# Reading a Binder Interface on a Spider BEN Domain Protein

Target sequence: MKYRDLKKKYKLSKKNKEKVETENPDLVKIGQHLHIDKHRLALCRVTDFSKYTCDLMDVVFGRENLATSVLRGIKGTSKKVLDPNYVSDIQGHVACKFNVNVSLVRATMRNKLNSASKAVKCEKMQ
Starting binder sequence: NEFDEEEEEEAAGGELGNLLRQYRTLRRMLRNIRRRGIDDPEFIREIRELIPELAAQIRAARAQ

Predicted structure:
Amino acid sequence: MKYRDLKKKYKLSKKNKEKVETENPDLVKIGQHLHIDKHRLALCRVTDFSKYTCDLMDVVFGRENLATSVLRGIKGTSKKVLDPNYVSDIQGHVACKFNVNVSLVRATMRNKLNSASKAVKCEKMQ
Amino acid sequence: NEFDEEEEEEAAGGELGNLLRQYRTLRRMLRNIRRRGIDDPEFIREIRELIPELAAQIRAARAQ
Repeated sequence: MKYRDLKKKYKLSKKNKEKVETENPDLVKIGQHLHIDKHRLALCRVTDFSKYTCDLMDVVFGRENLATSVLRGIKGTSKKVLDPNYVSDIQGHVACKFNVNVSLVRATMRNKLNSASKAVKCEKMQ
Repeated sequence: NEFDEEEEEEAAGGELGNLLRQYRTLRRMLRNIRRRGIDDPEFIREIRELIPELAAQIRAARAQ
């Protein structure tokens, strides 16, 4: 068995372990890239798409990232851009789950970012 | 009028009810932006473009 063949077998075995980890029963795949803990997802309010979107963003990105990030980097300064793959996955997931316009989901996400920025500023002033 | 709108949403159900709820949510966002003085022209433009699109979808759903 050649050394290169052994390396291929090791690489394939490592890939299989990663595939098993991504099939973890505690994770739910959202869209093409996003994997979320199913218990945290279950805590998201499903009573309306706007609340669900906001709760999902907290789970995926966390409050600190939301307070310092934007959807688009057009303004080009200190703020980080949210991962566009995760943003797209959230948009498609919510639009499909609630049968709502994907552009309205995007508007909801931008509204959440504006609100998250204000909330963090209030906490710092204490 | 507010009571009539909520009753229509519940009575319509299905596609029309879903569209009416989306429209109400969008209008609420616009009111909050105006009230809070949020200076986000991309956001305002996005909302303004969505309003006529949802209104057209509501008209189409009512015509069926």

The target is a BEN domain-containing protein from the spider Araneus ventricosus; BEN domains are generally linked to DNA binding and gene regulation. The binder is a 64-residue minibinder. Every structure and every effect on binding described here is computed from models, not measured.

The target site mixes greasy surface (Phe49, Val100, Leu104, Ala107) with polar residues (Asn111, Asn114, Ser115) and positive charge (Arg72, Arg110, Lys118). The starting binder meets it with two helices and the loop between them. On helix 2, Asn18 and Gln22 hydrogen-bond to target backbone, while Thr25, Leu26 and Met29 lie along the greasy strip. Arg36 sits near Lys118, a like charge. Asp40, in the loop, pairs with Arg110. On helix 3, Glu42 and Glu46 face target arginines, Phe43 covers Ala107, Arg110 and Asn111, and Leu50 touches Ser103.

Replacements are always in the binder. Each variant is compared with the current lead, the best design so far.

## 1. Leu26Asn and Asp40Ser

Do Leu26Asn and Asp40Ser weaken or strengthen binding to the target?

Result: They weaken it greatly, by prediction, and the starting design stays the current lead. Leu26 rests on target Leu104, and Asp40 forms a salt bridge with target Arg110. The model finds no reliable placement for the variant, so there are no new contacts to read. A likely reason is that Asn is too polar for Leu104 and Ser lacks the charge to pair with Arg110, though the two effects can't be separated.

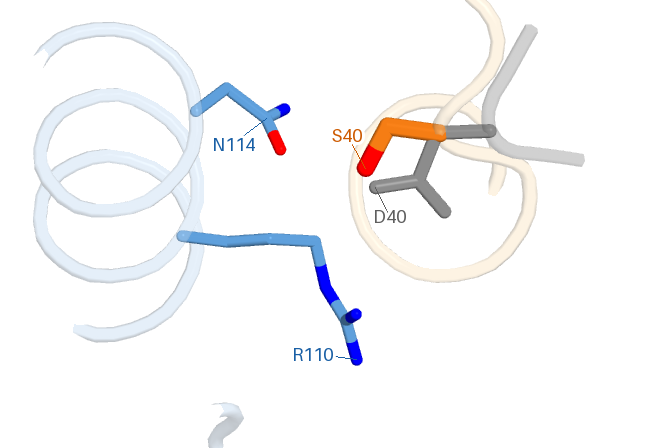
Asp40Ser laid onto the earlier design's pose, near target Arg110 and Asn114, with the old side chain gray, the new one orange and the target's residues blue. Throughout, dashed lines are the polar contacts of just the one model drawn; the text goes by what most predictions agree on, which may be fewer bonds.

## 2. Asp40Asn, Phe43Tyr and Leu50Val

Weaker or stronger: the binder with Asp40Asn, Phe43Tyr and Leu50Val?

Result: Much weaker, the model predicts; the current lead stands. Before the change, Asp40 pairs with target Arg110, Phe43 covers Ala107, Arg110 and Asn111, and Leu50 touches Ser103. Afterwards the pose is too uncertain to interpret. Asn40 is close to Asp in size but uncharged, so losing the salt bridge may contribute; the share of each replacement is unknown.

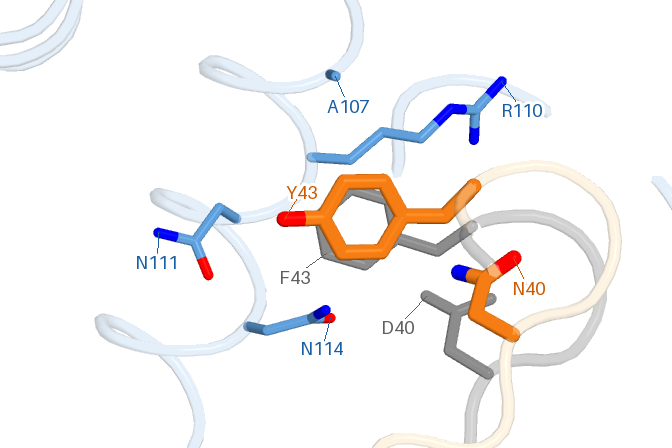
Phe43Tyr and Asp40Asn beside target Ala107, Arg110, Asn111 and Asn114.

## 3. Thr25Ala, Asp40Met and Glu46Asp

Do Thr25Ala, Asp40Met and Glu46Asp strengthen the binding of the binder to the target?

Result: No, binding is predicted to get much weaker, and the lead is unchanged. Thr25 lies against target Phe49, Asp40 pairs with Arg110, and Glu46 pairs with Arg106. Again the model can't place the variant dependably. Met40 brings no charge to Arg110, and Ala25 offers less surface to Phe49; either could plausibly hurt.

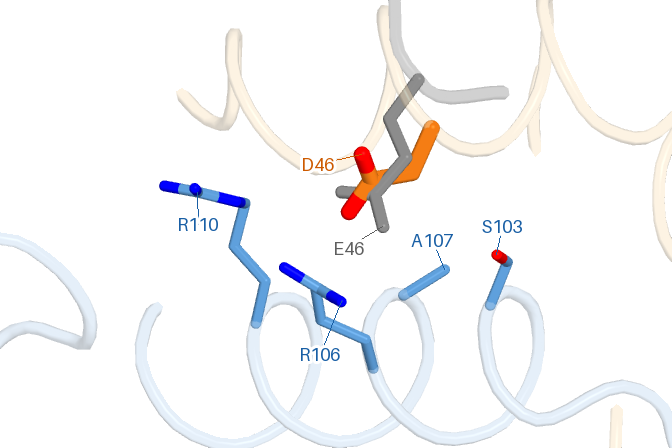
Glu46Asp laid onto the earlier design's pose, near target Ser103, Arg106, Ala107 and Arg110.

## 4. Met29Ile and Phe43Asn

Do Met29Ile and Phe43Asn weaken or strengthen binding to the target?

Result: They strengthen it greatly, by prediction, and both carry forward in a new current lead. Ile29 keeps Met's contacts with target Ala107 and Thr108 and adds Asn111. Asn43 gives up Ala107 and Asn111 but hydrogen-bonds to Arg72 and Arg110. Nearby, Asp40 switches its salt bridge from Arg110 to Arg72, and Arg36 moves from Lys118 to Asn114. A polar side chain at 43 probably suits this arginine-rich corner better than Phe, but the gain belongs to the pair.

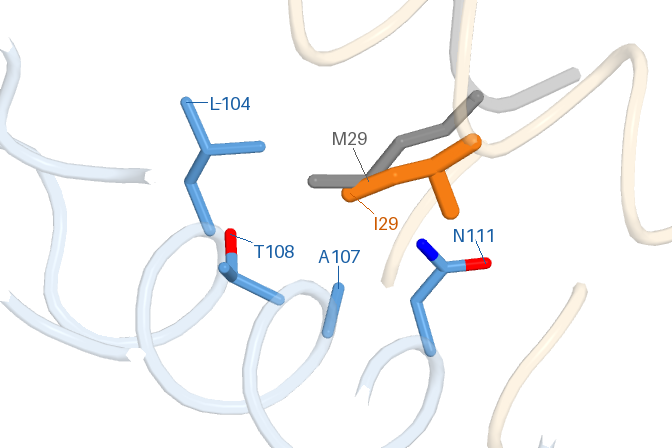
Met29Ile beside target Leu104, Ala107, Thr108 and Asn111.

## 5. Arg24Tyr, Leu26Tyr and Glu42Tyr

Weaker or stronger: the binder with Arg24Tyr, Leu26Tyr and Glu42Tyr?

Result: Much weaker, in the computed ranking; the lead stays put. Arg24 only grazes target Asp48, and Tyr24 loses even that. Tyr26 still rests on Leu104, and Tyr42 lies against Arg72. Elsewhere, Gln22 loses a hydrogen bond to the backbone of Asn99, and Asp40 loses its salt bridge with Arg72. Swapping charged side chains for neutral rings near oppositely charged residues may be part of the cost.

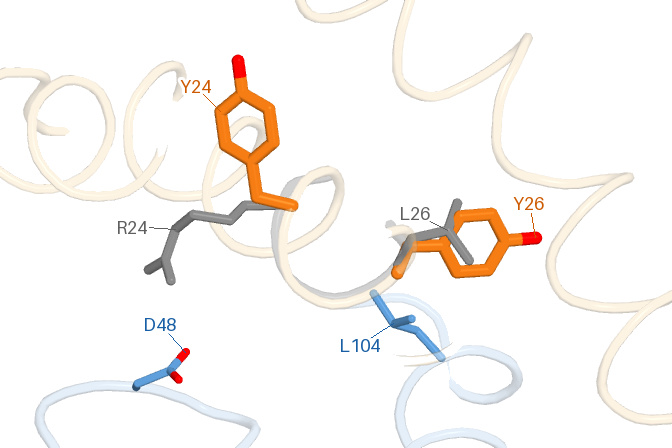
Leu26Tyr and Arg24Tyr beside target Asp48 and Leu104.

## 6. Thr25Val, Arg36Gln and Ile47Val

Do Thr25Val, Arg36Gln and Ile47Val strengthen the binding of the binder to the target?

Result: Yes, binding is predicted to be stronger, and all three join the current lead. Val25 keeps target Phe49 and adds Ser50. Gln36 still rests on Asn114, now hydrogen-bonds to it, and also reaches Lys118. Val47 makes lighter contact with Ala107 than Ile47 does. Neutral Gln avoids placing a second positive charge beside Lys118, which may help, but no variant isolates it.

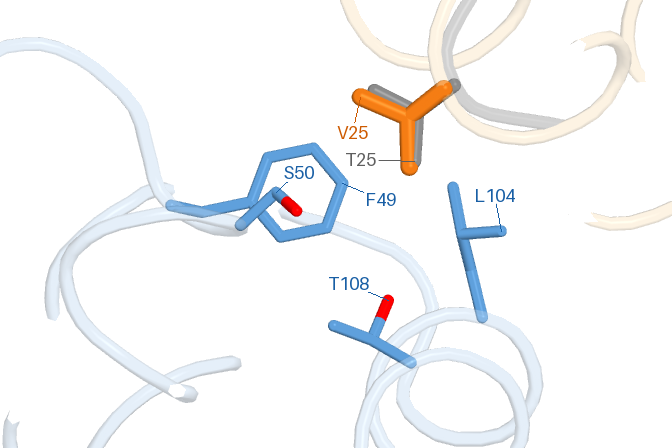
Thr25Val beside target Phe49, Ser50, Leu104 and Thr108.

## 7. Val25Asp, Ile29Ser and Asn43Asp

Do Val25Asp, Ile29Ser and Asn43Asp weaken or strengthen binding to the target?

Result: They weaken it greatly, according to the model, and the lead holds. Val25 lies on target Phe49 and Ser50; Ile29 on Ala107, Thr108 and Asn111; Asn43 hydrogen-bonds to Arg72 and rests on Arg110. No dependable pose emerges for the variant. Polar Asp25 and Ser29 are probably poor substitutes where the helix meets greasy surface.

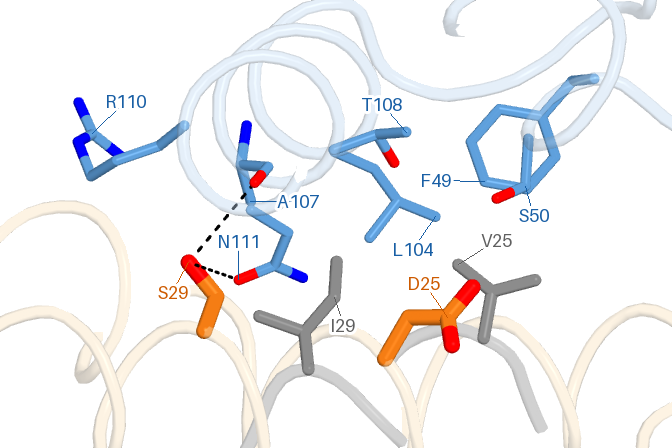
Ile29Ser and Val25Asp beside target Phe49, Ser50, Leu104, Ala107, Thr108, Arg110 and Asn111.

## 8. Gln22Gly, Gln36Glu and Leu50Phe

Weaker or stronger: the binder with Gln22Gly, Gln36Glu and Leu50Phe?

Result: Much weaker, by prediction; nothing carries forward. Gln22 touches target Phe49, Val100 and Leu104 and hydrogen-bonds to the backbone of Asn101. Gln36 holds Asn114, and Leu50 lies on Asn101, Ser103 and Leu104. The variant's position can't be trusted. Gly22 has no side chain to replace Gln22's contacts, a plausible part of the loss.

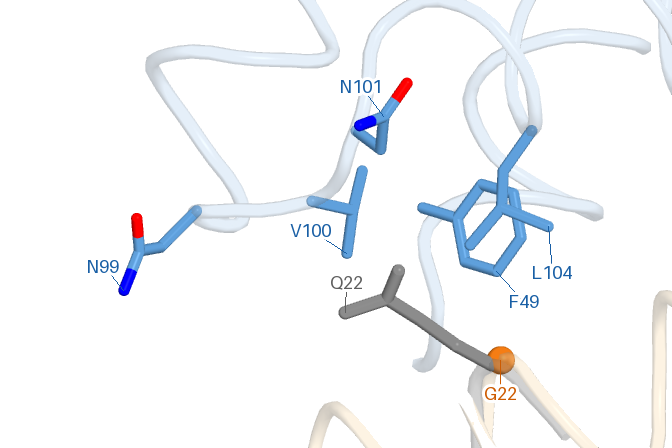
Gln22Gly beside target Phe49, Asn99, Val100, Asn101 and Leu104.

## 9. Glu5Asp and Ile29Met

Do Glu5Asp and Ile29Met strengthen the binding of the binder to the target?

Result: No, binding is predicted to get much weaker, and the lead remains. Residue 5 has no steady target contact in either version. Met29 keeps target Ala107 and Thr108 but drops Asn111. Further along, Arg21 leaves Asp48 and Gln22 leaves Phe49. These modest changes don't fully explain so large a drop.

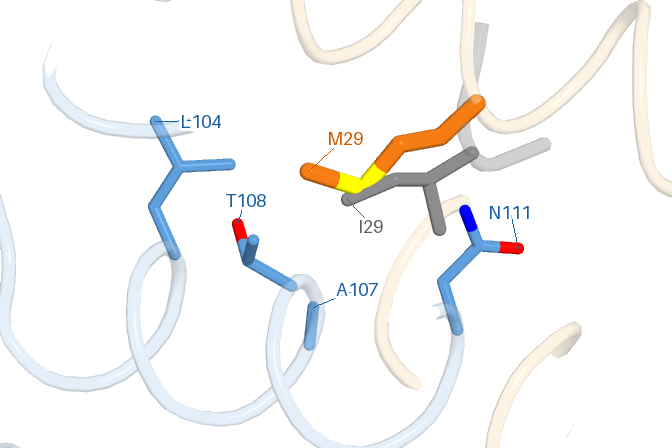
Ile29Met beside target Leu104, Ala107, Thr108 and Asn111.

## 10. Arg21Ala, Arg24Glu and Asp40Lys

Do Arg21Ala, Arg24Glu and Asp40Lys weaken or strengthen binding to the target?

Result: They weaken it, the model predicts, and the lead is kept. Arg21 rests on target Asp48 and Phe49, Arg24 pairs with Asp48, and Asp40 pairs with Arg72 while touching Ile74. All three replacements lose steady contact. Two of them reverse the charge opposite a charged partner, so repulsion is a reasonable explanation.

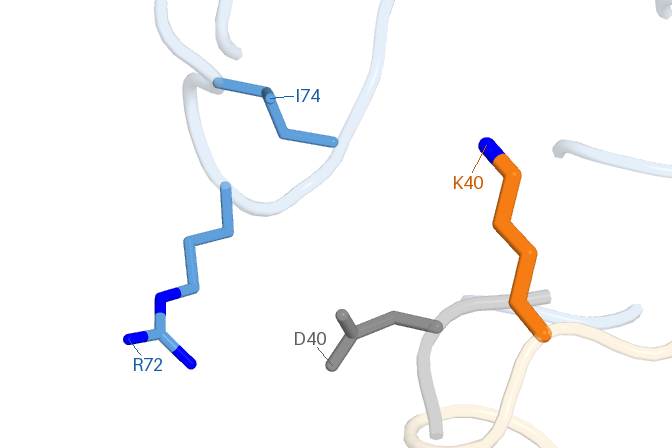
Asp40Lys beside target Arg72 and Ile74.

## 11. Gln22Ile, Ile29Met and Gln36Thr

Weaker or stronger: the binder with Gln22Ile, Ile29Met and Gln36Thr?

Result: Much weaker, by prediction; the lead is untouched. Gln22 combines greasy contacts with a hydrogen bond to the backbone of target Asn101, Ile29 spans Ala107 to Asn111, and Gln36 bonds to Asn114. The variant has no pose firm enough to compare. Ile22 can't make a side-chain hydrogen bond, which may matter.

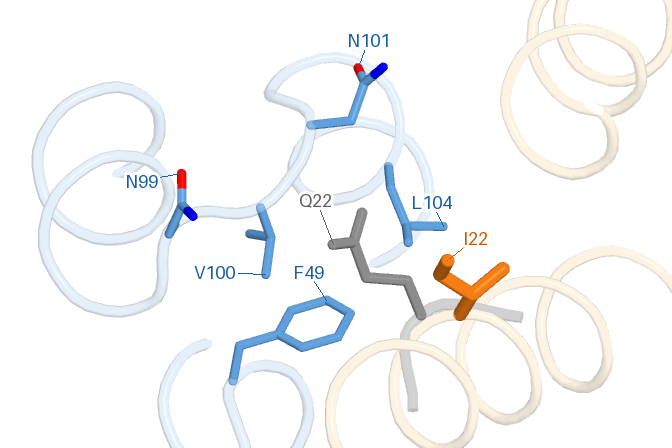
Gln22Ile laid onto the earlier design's pose, near target Phe49, Asn99, Val100, Asn101 and Leu104.

## 12. Asn18Trp and Gln22Trp

Do Asn18Trp and Gln22Trp strengthen the binding of the binder to the target?

Result: No, binding is predicted to get much weaker, with no change of lead. Asn18 hydrogen-bonds to the backbone of target Phe98 and Asn99, next to Gln22's bond to Asn101. The model can't settle where the variant sits. Two bulky rings in place of two compact amides probably fit poorly here.

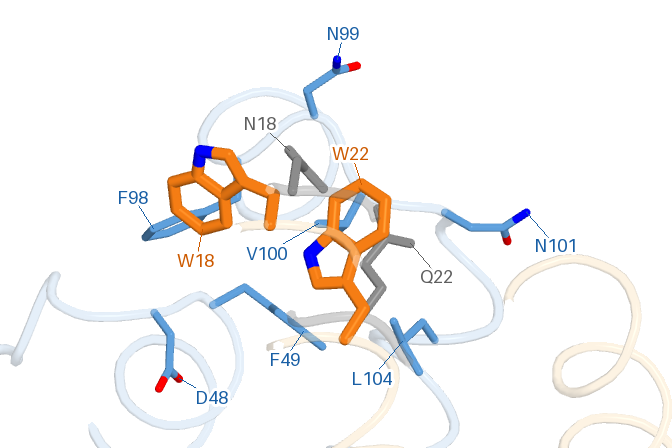
Gln22Trp and Asn18Trp beside target Asp48, Phe49, Phe98, Asn99, Val100, Asn101 and Leu104.

## 13. Gln22Lys and Glu46Asp

Do Gln22Lys and Glu46Asp weaken or strengthen binding to the target?

Result: They weaken it greatly, by prediction, so the lead stays. Lys22 keeps target Phe49, Val100 and Leu104, but its hydrogen bond moves from the backbone of Asn101 to that of Asn99. Asp46 keeps Arg106 and loses Arg110, perhaps because it is shorter. Asn18 loses both of its backbone partners, while Asp40 and Glu42 gain salt bridges. The balance of contacts doesn't clearly account for the size of the loss.

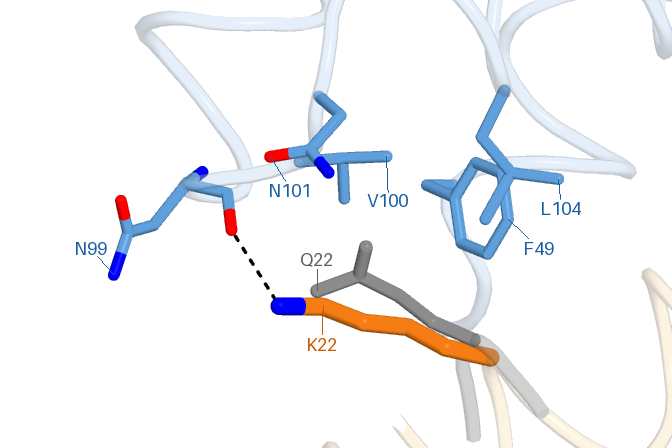
Gln22Lys beside target Phe49, Asn99, Val100, Asn101 and Leu104.

## 14. Ile29Met and Gln36Arg

Weaker or stronger: the binder with Ile29Met and Gln36Arg?

Result: Much weaker, in the model's estimate; the lead holds. Met29 gains target Leu104 and loses Asn111. Arg36 trades Asn114 and Lys118 for hydrogen bonds to Asn111 and Ser115. Arg21 and Gln22 again lose Asp48 and Phe49. Arg36 does restore a positive charge in Lys118's neighborhood, a possible cost.

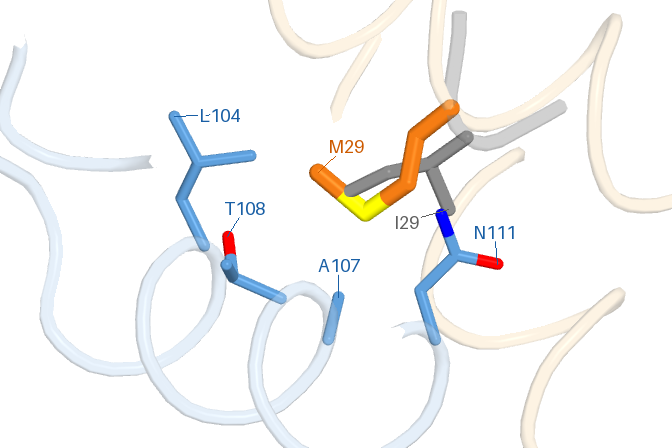
Ile29Met beside target Leu104, Ala107, Thr108 and Asn111.

## 15. Gln36Arg and Leu50Ala

Do Gln36Arg and Leu50Ala strengthen the binding of the binder to the target?

Result: No, binding is predicted to get much weaker, and neither is kept. Arg36 hydrogen-bonds to target Ser115 and lies against Lys118, but loses Asn114. Ala50 reaches nothing, where Leu50 touches Asn101, Ser103 and Leu104. Ala is probably too small to fill that space.

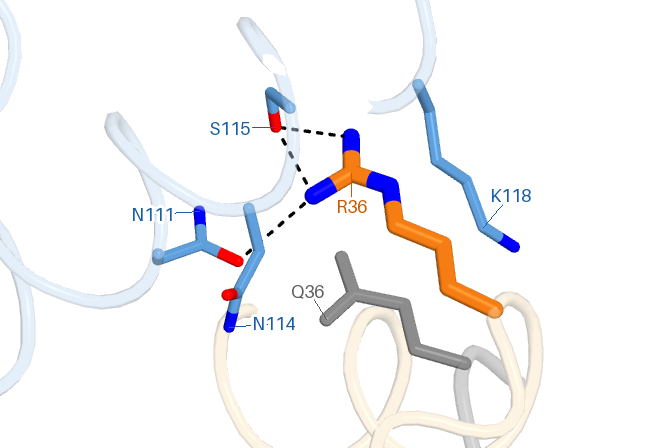
Gln36Arg beside target Asn111, Asn114, Ser115 and Lys118.

## 16. Leu26Met, Ile29Met and Ile33Met

Do Leu26Met, Ile29Met and Ile33Met weaken or strengthen binding to the target?

Result: They strengthen it, by prediction, and all three enter the current lead. The binder shifts on the target. Met26 still rests on Leu104, Met29 keeps Thr108 and Asn111 but leaves Ala107, and Met33 lightly meets Asn111. Gln36 now bonds to Ser115, and the backbone of Gly37 to Lys118, while Arg24 loses Asp48 and Gln22 loses its backbone bond. All three positions stay nonpolar, but the mixed contacts don't show why the set gains.

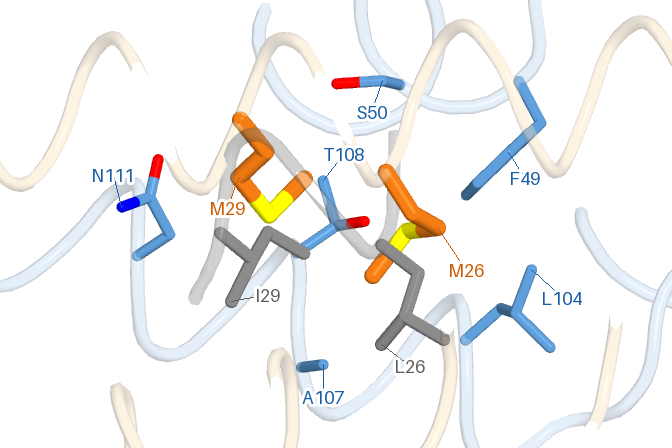
Ile29Met and Leu26Met beside target Phe49, Ser50, Leu104, Ala107, Thr108 and Asn111.

## 17. Asn18Gln, Met29Phe and Gln36Glu

Weaker or stronger: the binder with Asn18Gln, Met29Phe and Gln36Glu?

Result: Much weaker, the model predicts; the lead stays. Gln18 loses the hydrogen bonds to the backbone of target Phe98 and Asn99. Phe29 keeps Thr108 and Asn111 and adds Ala107. Glu36 gives up Ser115 for Lys118. Gln18 has the same amide as Asn on a longer chain, so length may matter there.

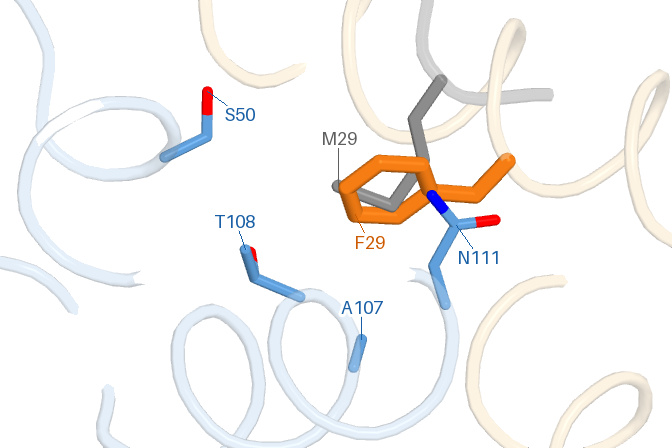
Met29Phe beside target Ser50, Ala107, Thr108 and Asn111.

## 18. Glu42Met and Leu50Lys

Do Glu42Met and Leu50Lys strengthen the binding of the binder to the target?

Result: No, binding is predicted to stay about the same, and the lead is retained. Met42 still lies on target Arg110 but loses salt bridges with Arg72 and Arg110. Lys50 keeps Ser103 and Leu104 and adds a hydrogen bond to Ser103. The new bond may offset the lost charge pairing.

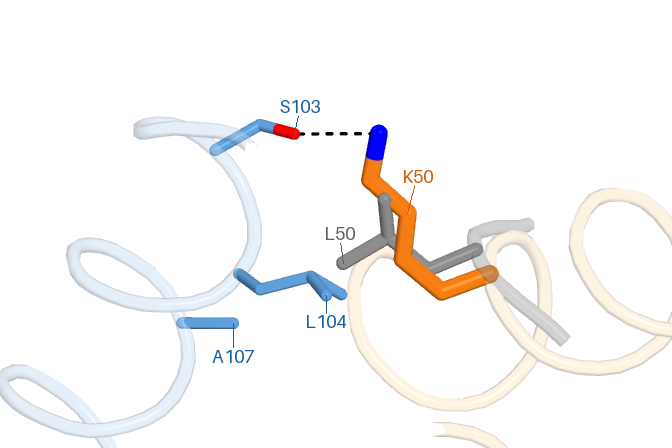
Leu50Lys beside target Ser103, Leu104 and Ala107.

## The best design

The overall best is the lead set by Leu26Met, Ile29Met and Ile33Met. Compared with the start, it carries Thr25Val, Leu26Met, Ile33Met, Arg36Gln, Phe43Asn and Ile47Val; position 29 is Met again. It is predicted to bind far better than the starting design.

Final binder sequence: NEFDEEEEEEAAGGELGNLLRQYRVMRRMLRNMRRQGIDDPENIREVRELIPELAAQIRAARAQ

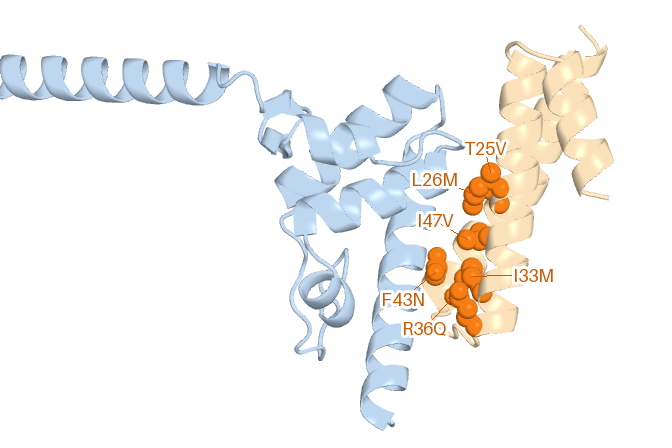
The whole final complex, with the target pale blue, the binder pale orange, and side chains that differ from the start shown as orange spheres.

## What this target wants from a binder

No replacement is tested alone, so these lessons are what the predictions favor, not proof.

At the start of helix 2, they favor Asn18 and Gln22. Gln, Trp, Gly, Ile and Lys replacements there all appear in weaker variants. Along the greasy strip, they favor nonpolar side chains of moderate size: Val25, Met26 and Met29. Polar Asn26, Asp25 and Ser29 fall in losing sets, as do the aromatics Tyr26 and Phe29. Position 29 depends on its surroundings, since Met there loses in several sets but wins alongside Met26 and Met33.

Near Lys118, neutral Gln36 is favored; Arg, Glu and Thr all occur in weaker variants. Around Arg72 and Arg110, Asn43 and the acids Asp40, Glu42 and Glu46 look suitable. Every replacement of Asp40 sits in a losing set, while Glu42 seems more forgiving. At position 50, Leu reaches Ser103 and Leu104, and Lys appears tolerated; Ala loses contact altogether.

The main things to avoid are polar side chains against Phe49 and Leu104, bulky rings beside the target backbone at Phe98 to Asn101, and positive charge facing the target's arginines.